# Editing a nanobody against an ASCH domain protein from Photobacterium

The site on this Photobacterium ASCH domain-containing protein posed a problem of mixed chemistry. Leucines, valines and a tyrosine lay among charged glutamates and arginines, so a binder had to cover nonpolar surface while leaving polar groups either hydrogen bonded or open to water.

Target sequence: MLKMAIIDLLFLSRFEEDILAGKKTITIRDEADSHYEVGSRVNGVIYEESRVFCQLDITGVEPVSIDALNQSHAERENMPLSVLKDVLEEIYPKTRDLYVVSFQLVAK

Starting nanobody: QLQLVESGGGLVQAGGSLRLSCTASGFTNLMGWFRQGPGKEREFVASILSKSGFSYYADSVKGRFTISRDNAKNTLYLQMNSLKSEDTAVYYCAAVRELNFGKGNGFDYWGKGTRVTVSS

All complexes described here were computed models, and every outcome was a prediction drawn from them, not a measurement. Nanobody residues are numbered sequentially, without an antibody numbering scheme.

At the start, binder Leu30, Val96, Leu99, Phe101 and Phe107 surrounded target Tyr47, while binder Ser50, Lys51 and Ser52 hydrogen bonded to target Glu90. Each trial edited the best design so far, called the incumbent, and was compared with it.

## Trial 1: Glutamine in place of Phe54

With glutamine in place of binder Phe54, computed binding went down sharply. The ring had rested against target Arg14, Val83 and Val87, whereas the variant could not be placed reliably. A polar amide was probably a poor partner for the valines.

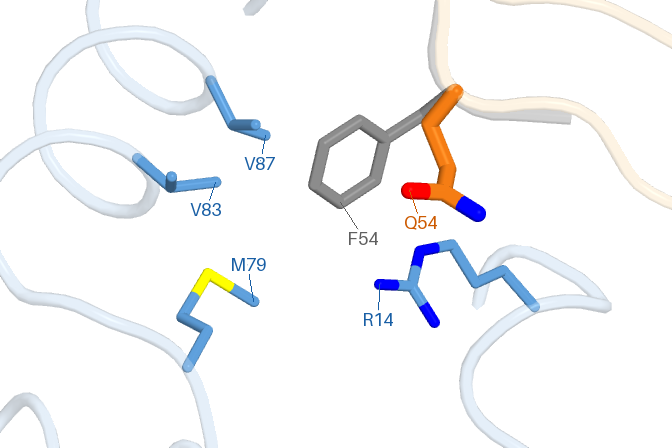
Glutamine in place of binder Phe54, overlaid on the earlier pose, with the old side chain gray, the new one orange, and target Arg14, Met79, Val83 and Val87 blue. In every panel, a dashed line is a polar contact in that particular model; the description keeps to bonds found in a majority of the models.

## Trial 2: Glycine in place of Val96, proline in place of Asn105

Glycine in place of binder Val96 and proline in place of Asn105 were together predicted to be strongly deleterious. The valine had touched target Tyr47, and the asparagine had hydrogen bonded to target Ser50 and the backbone of Tyr47 and Glu48. No dependable pose emerged, and this trial could not separate the two edits.

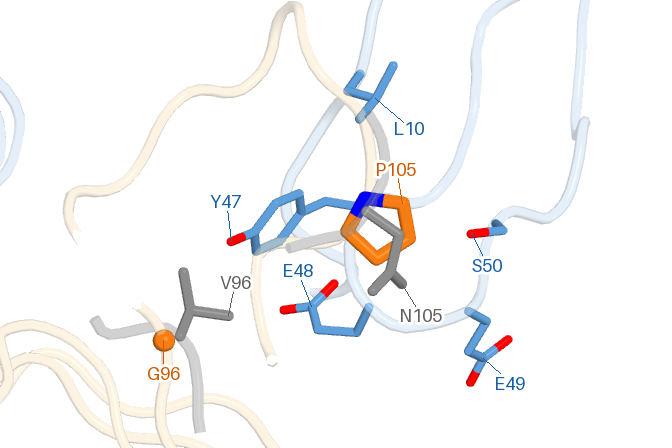
Glycine in place of binder Val96 and proline in place of Asn105, near target Leu10, Tyr47, Glu48 and Ser50.

## Trial 3: Phenylalanine in place of Val96

Phenylalanine in place of binder Val96 ranked far lower. The ring still met target Tyr47, but binder Asn105 lost its hydrogen bonds to the target backbone, and binder Gly106 lost its bond to Tyr47. The added bulk seemed to displace the neighboring stretch of loop.

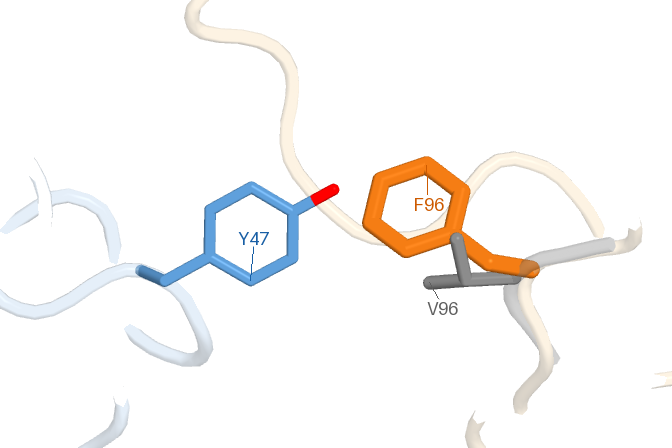
Phenylalanine in place of binder Val96, beside target Tyr47.

## Trial 4: Arginine in place of Leu30

With arginine in place of binder Leu30, predicted affinity fell steeply. Leucine had lain against target Tyr47, and the variant had no trustworthy pose. A long, charged side chain may have been hard to accommodate in the nonpolar cluster around that ring.

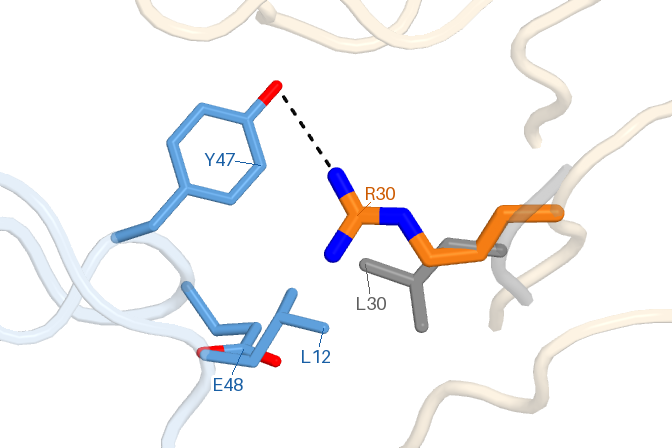
Arginine in place of binder Leu30, with target Leu12, Tyr47 and Glu48.

## Trial 5: Glycine in place of Phe54

Glycine in place of binder Phe54 was predicted to impair binding. The position lost target Val83 and Val87 and only grazed Arg14, while binder Phe107 came away from target Tyr47. The penalty was milder than with glutamine, suggesting that leaving this patch bare cost less than offering it a polar group.

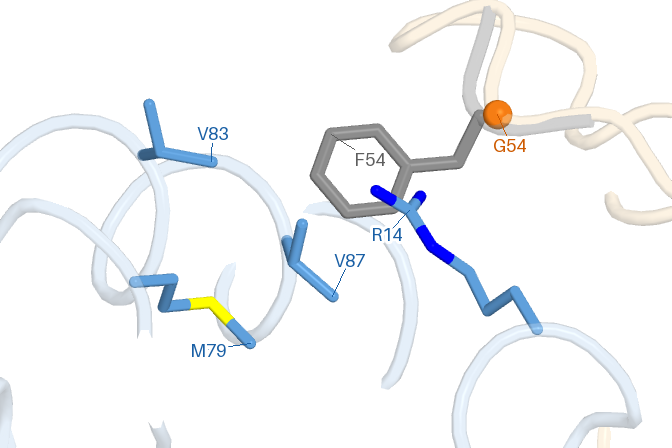
Glycine in place of binder Phe54, with target Arg14, Met79, Val83 and Val87.

## Trial 6: Threonine in place of Leu30 and Ser52

Threonine in place of both binder Leu30 and Ser52 sent computed binding far down. The original residues had contacted target Tyr47 and Glu90, respectively, and the new complex was too uncertain to read. Shortening the leucine could have uncovered nonpolar surface, but neither edit was tested alone.

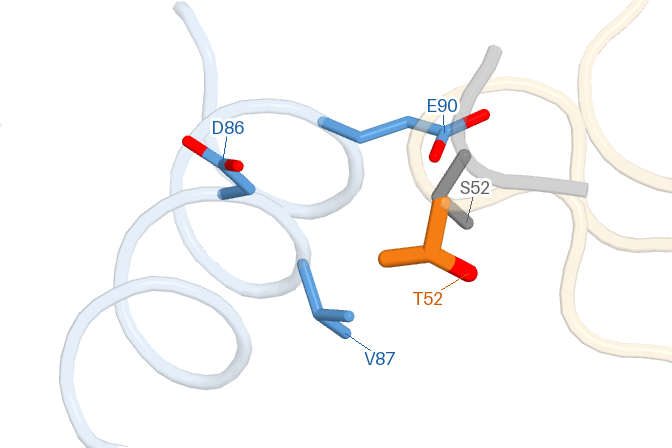
Threonine in place of binder Ser52, overlaid on the earlier pose, with target Asp86, Val87 and Glu90.

## Trial 7: Histidine in place of Ser47

Histidine in place of binder Ser47 ranked lower. It kept a hydrogen bond to target Glu48 but traded packing there for contact with target Leu12, and the backbone of binder Ser55 gained a bond to target Arg14. These contacts did not readily explain the decline.

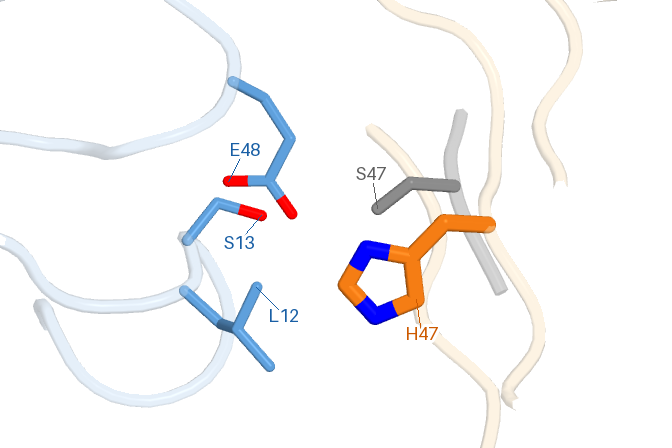
Histidine in place of binder Ser47, near target Leu12, Ser13 and Glu48.

## Trial 8: Leucine in place of Phe54, serine in place of Gly102

With leucine in place of binder Phe54 and serine in place of Gly102, predicted affinity rose, and both edits entered the incumbent. Leucine retained target Arg14 and Val87, though not Val83. Serine settled against target Asp33, which glycine had only brushed, while binder Asn105 lost its bond to the backbone of target Glu48.

Unlike glutamine or glycine, leucine offered a sizable hydrophobic side chain, which plausibly suited this patch. The gain could nevertheless have come from either edit.

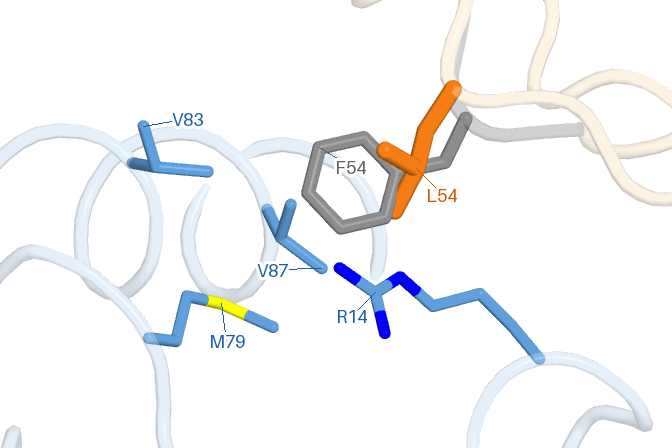
Leucine in place of binder Phe54, with target Arg14, Met79, Val83 and Val87.

## Trial 9: Tyrosine in place of Val96

Tyrosine in place of binder Val96 was predicted to impair binding severely. It still touched target Tyr47, but binder Asn105 and Gly106 lost their hydrogen bonds to that residue, and binder Leu49 left target Glu90. New packing by binder Leu30 and Leu99 did not compensate. As with phenylalanine, an aromatic ring appeared too large here.

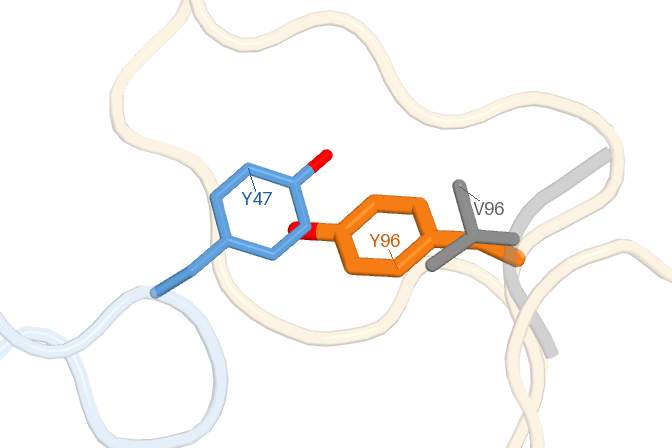
Tyrosine in place of binder Val96, beside target Tyr47.

## Trial 10: Isoleucine in place of Ser50

Isoleucine in place of binder Ser50 was predicted to be roughly neutral and was not retained. Both residues bonded to target Glu90 through their backbone, which probably explained why such different side chains performed alike.

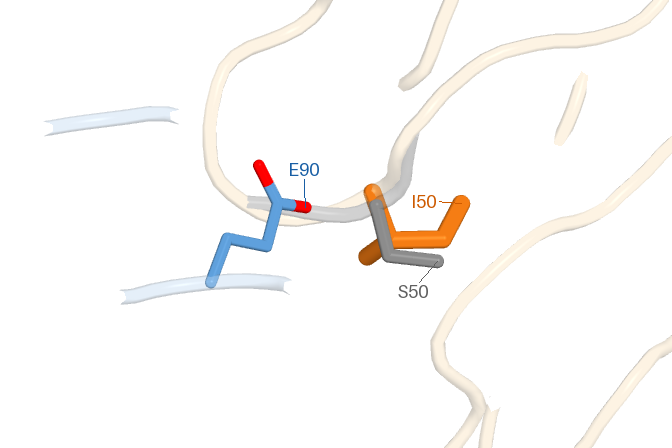
Isoleucine in place of binder Ser50, beside target Glu90.

## Trial 11: Proline in place of Asn105

Proline in place of binder Asn105 was predicted to be beneficial and joined the incumbent. Hydrogen bonds to target Tyr47 and Ser50 gave way to packing against target Leu10, Val45, Tyr47 and Ser50. Binder Gly106 now bonded backbone to backbone with Tyr47, and binder Leu30 reached target Glu48, although binder Ser102 and Phe107 lost their packing against target Asp33 and Tyr47, respectively.

Proline restricts the backbone and presents a nonpolar ring, so it may have both steadied the loop and fitted this surface. The result also pointed to the glycine as the likelier liability in trial 2, though the incumbent had since changed.

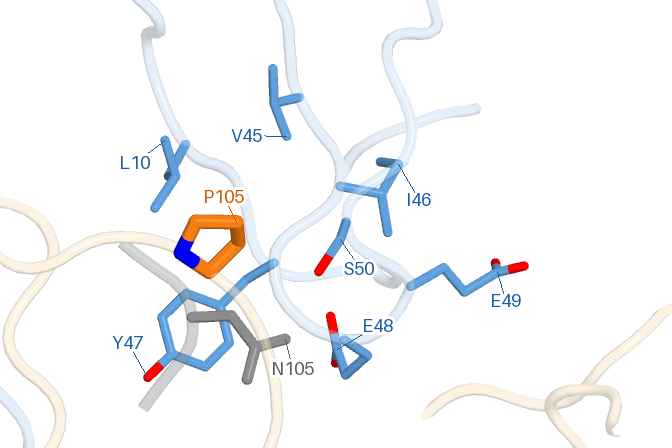
Proline in place of binder Asn105, with target Leu10, Val45, Tyr47 and Ser50.

## Trial 12: Isoleucine in place of Phe101

With isoleucine in place of binder Phe101, predicted affinity fell a long way. The ring had spanned target Leu10, Leu12, Arg29 and Tyr47, while isoleucine reached only Leu10. Hydrophobicity was apparently insufficient without the ring's breadth and reach.

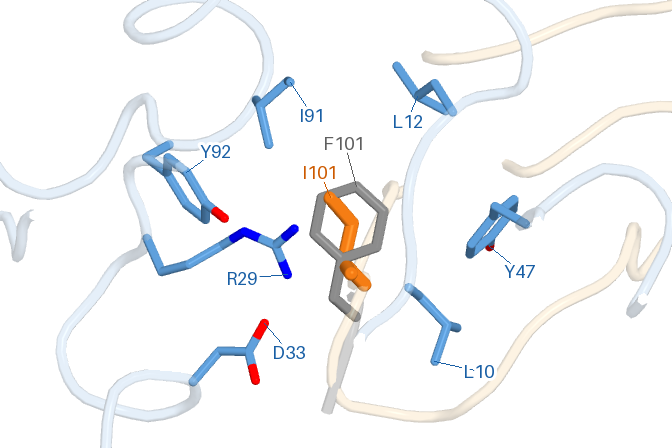
Isoleucine in place of binder Phe101, with target Leu10, Leu12, Arg29 and Tyr47.

## Trial 13: Asparagine in place of Ser52, tryptophan in place of Leu99, methionine in place of Gly104

A binder with asparagine in place of Ser52, tryptophan in place of Leu99 and methionine in place of Gly104 ranked much lower. The serine had bonded to target Glu90, the leucine had nestled among target Leu12, Tyr47 and Ile91, and the glycine had skimmed target Leu10 and Tyr47. Every edit added bulk, making crowding plausible, but without a reliable pose the cause remained open.

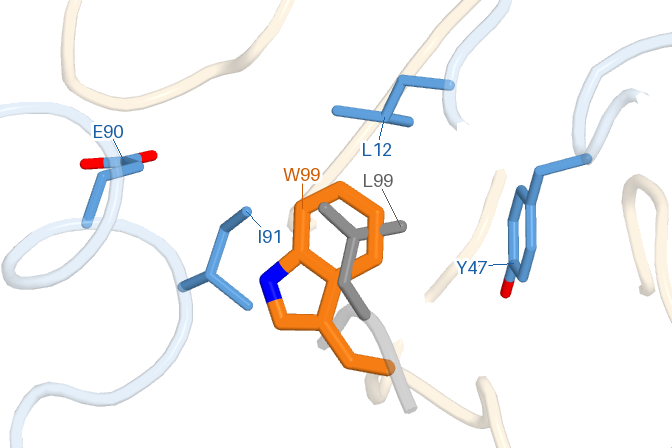
Tryptophan in place of binder Leu99, with target Leu12, Tyr47, Glu90 and Ile91.

## Trial 14: Glutamine in place of Asn29, threonine in place of Ser52, isoleucine in place of Leu99

With glutamine in place of binder Asn29, threonine in place of Ser52 and isoleucine in place of Leu99, computed binding went up, and all three were carried forward. The longer glutamine hydrogen bonded to the backbone of target Glu90, a residue that asparagine had hardly reached. Threonine preserved serine's bonds to Glu90 and added packing against target Asp86, Val87 and Glu90. Isoleucine kept target Tyr47 and Ile91 but gave up Leu12.

These conservative edits seemed to refine the fit while preserving the chemistry, although none could be credited individually. Threonine's acceptance here also suggested that replacing binder Leu30 had been the trouble in trial 6.

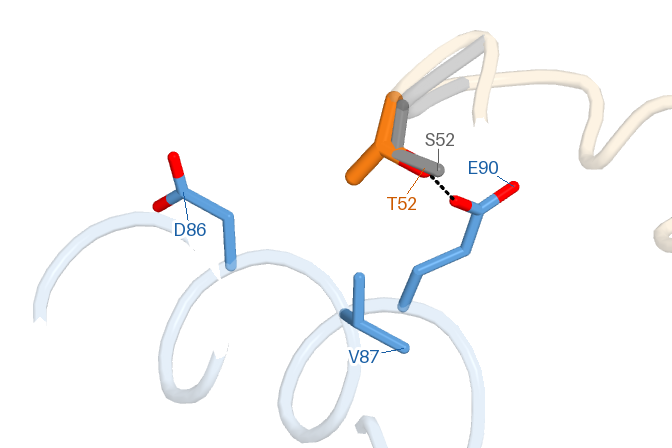
Threonine in place of binder Ser52, with target Asp86, Val87 and Glu90.

## Trial 15: Tyrosine in place of Leu49

Tyrosine in place of binder Leu49 was predicted to be highly deleterious. It kept contact with target Leu12 and Glu90, and binder Ser102 gained a bond to the backbone of target Ala32. However, binder Leu30, Ser47 and Thr52 lost packing against target Leu12, Glu48 and Val87, respectively. The larger ring may have wedged the surrounding surfaces apart.

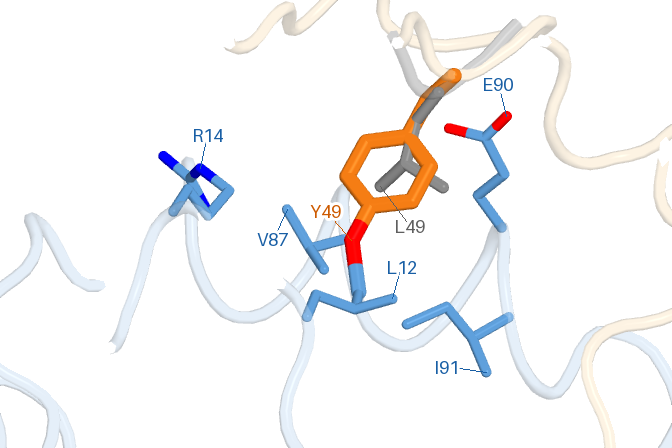
Tyrosine in place of binder Leu49, with target Leu12, Arg14, Val87, Glu90 and Ile91.

## Trial 16: Tyrosine in place of Gln29

Tyrosine in place of binder Gln29 made predicted affinity fall sharply. The bond to the backbone of target Glu90 disappeared, and the ring found no lasting partner. Binder Leu30 also lost target Leu12, and binder Thr52 and Leu54 lost target Val87. The flexible amide may have helped seat this side of the interface.

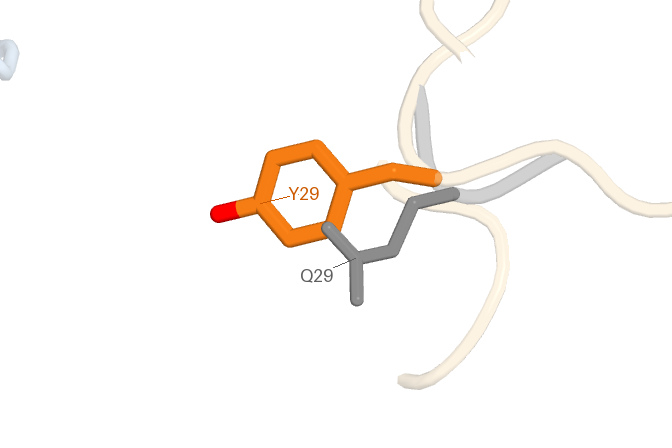
Tyrosine in place of binder Gln29, with the old binder overlaid on the new pose and no target residue near enough to draw.

## The resulting design and what the predictions favored

The design from trial 14 was the best overall, ranking far higher than the start, with a confidently modelled interface. Its retained edits gave it Gln29, Thr52, Leu54, Ile99, Ser102 and Pro105.

Final nanobody: QLQLVESGGGLVQAGGSLRLSCTASGFTQLMGWFRQGPGKEREFVASILSKTGLSYYADSVKGRFTISRDNAKNTLYLQMNSLKSEDTAVYYCAAVREINFSKGPGFDYWGKGTRVTVSS

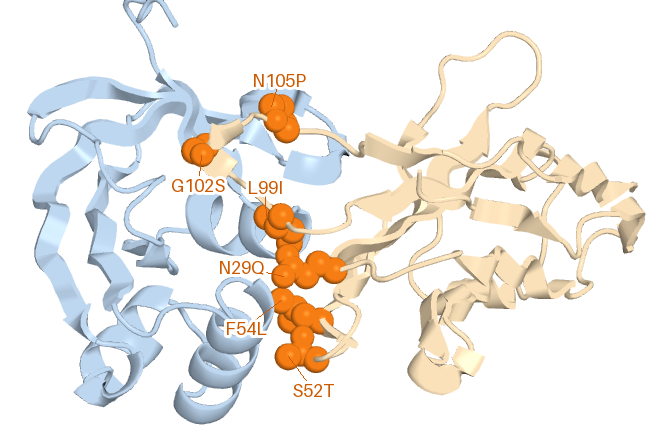
The final complex, with the target pale blue, the binder pale orange and the side chains that differ from the start as orange spheres.

The predictions favored a closely fitted nonpolar collar around target Tyr47, formed by binder Leu30, Val96, Ile99, Phe101 and Pro105 and accompanied by a backbone hydrogen bond from Gly106. The preferred binder side chains were aliphatic at 30 and 99, compact and branched at 96, aromatic at 101, and proline at 105.

Around target Glu90, they favored hydrogen bonds from the backbone of binder residues 50 to 52, a small hydroxyl side chain at 52 and a long amide at 29. Leucine suited binder positions 49 and 54, covering target Leu12 and Val87, while serine was preferred to histidine at binder position 47, beside target Glu48.

For the binder, the predictions argued against aromatic rings at 29, 49 and 96, arginine at 30, a polar or absent side chain at 54, and loss of the ring at 101.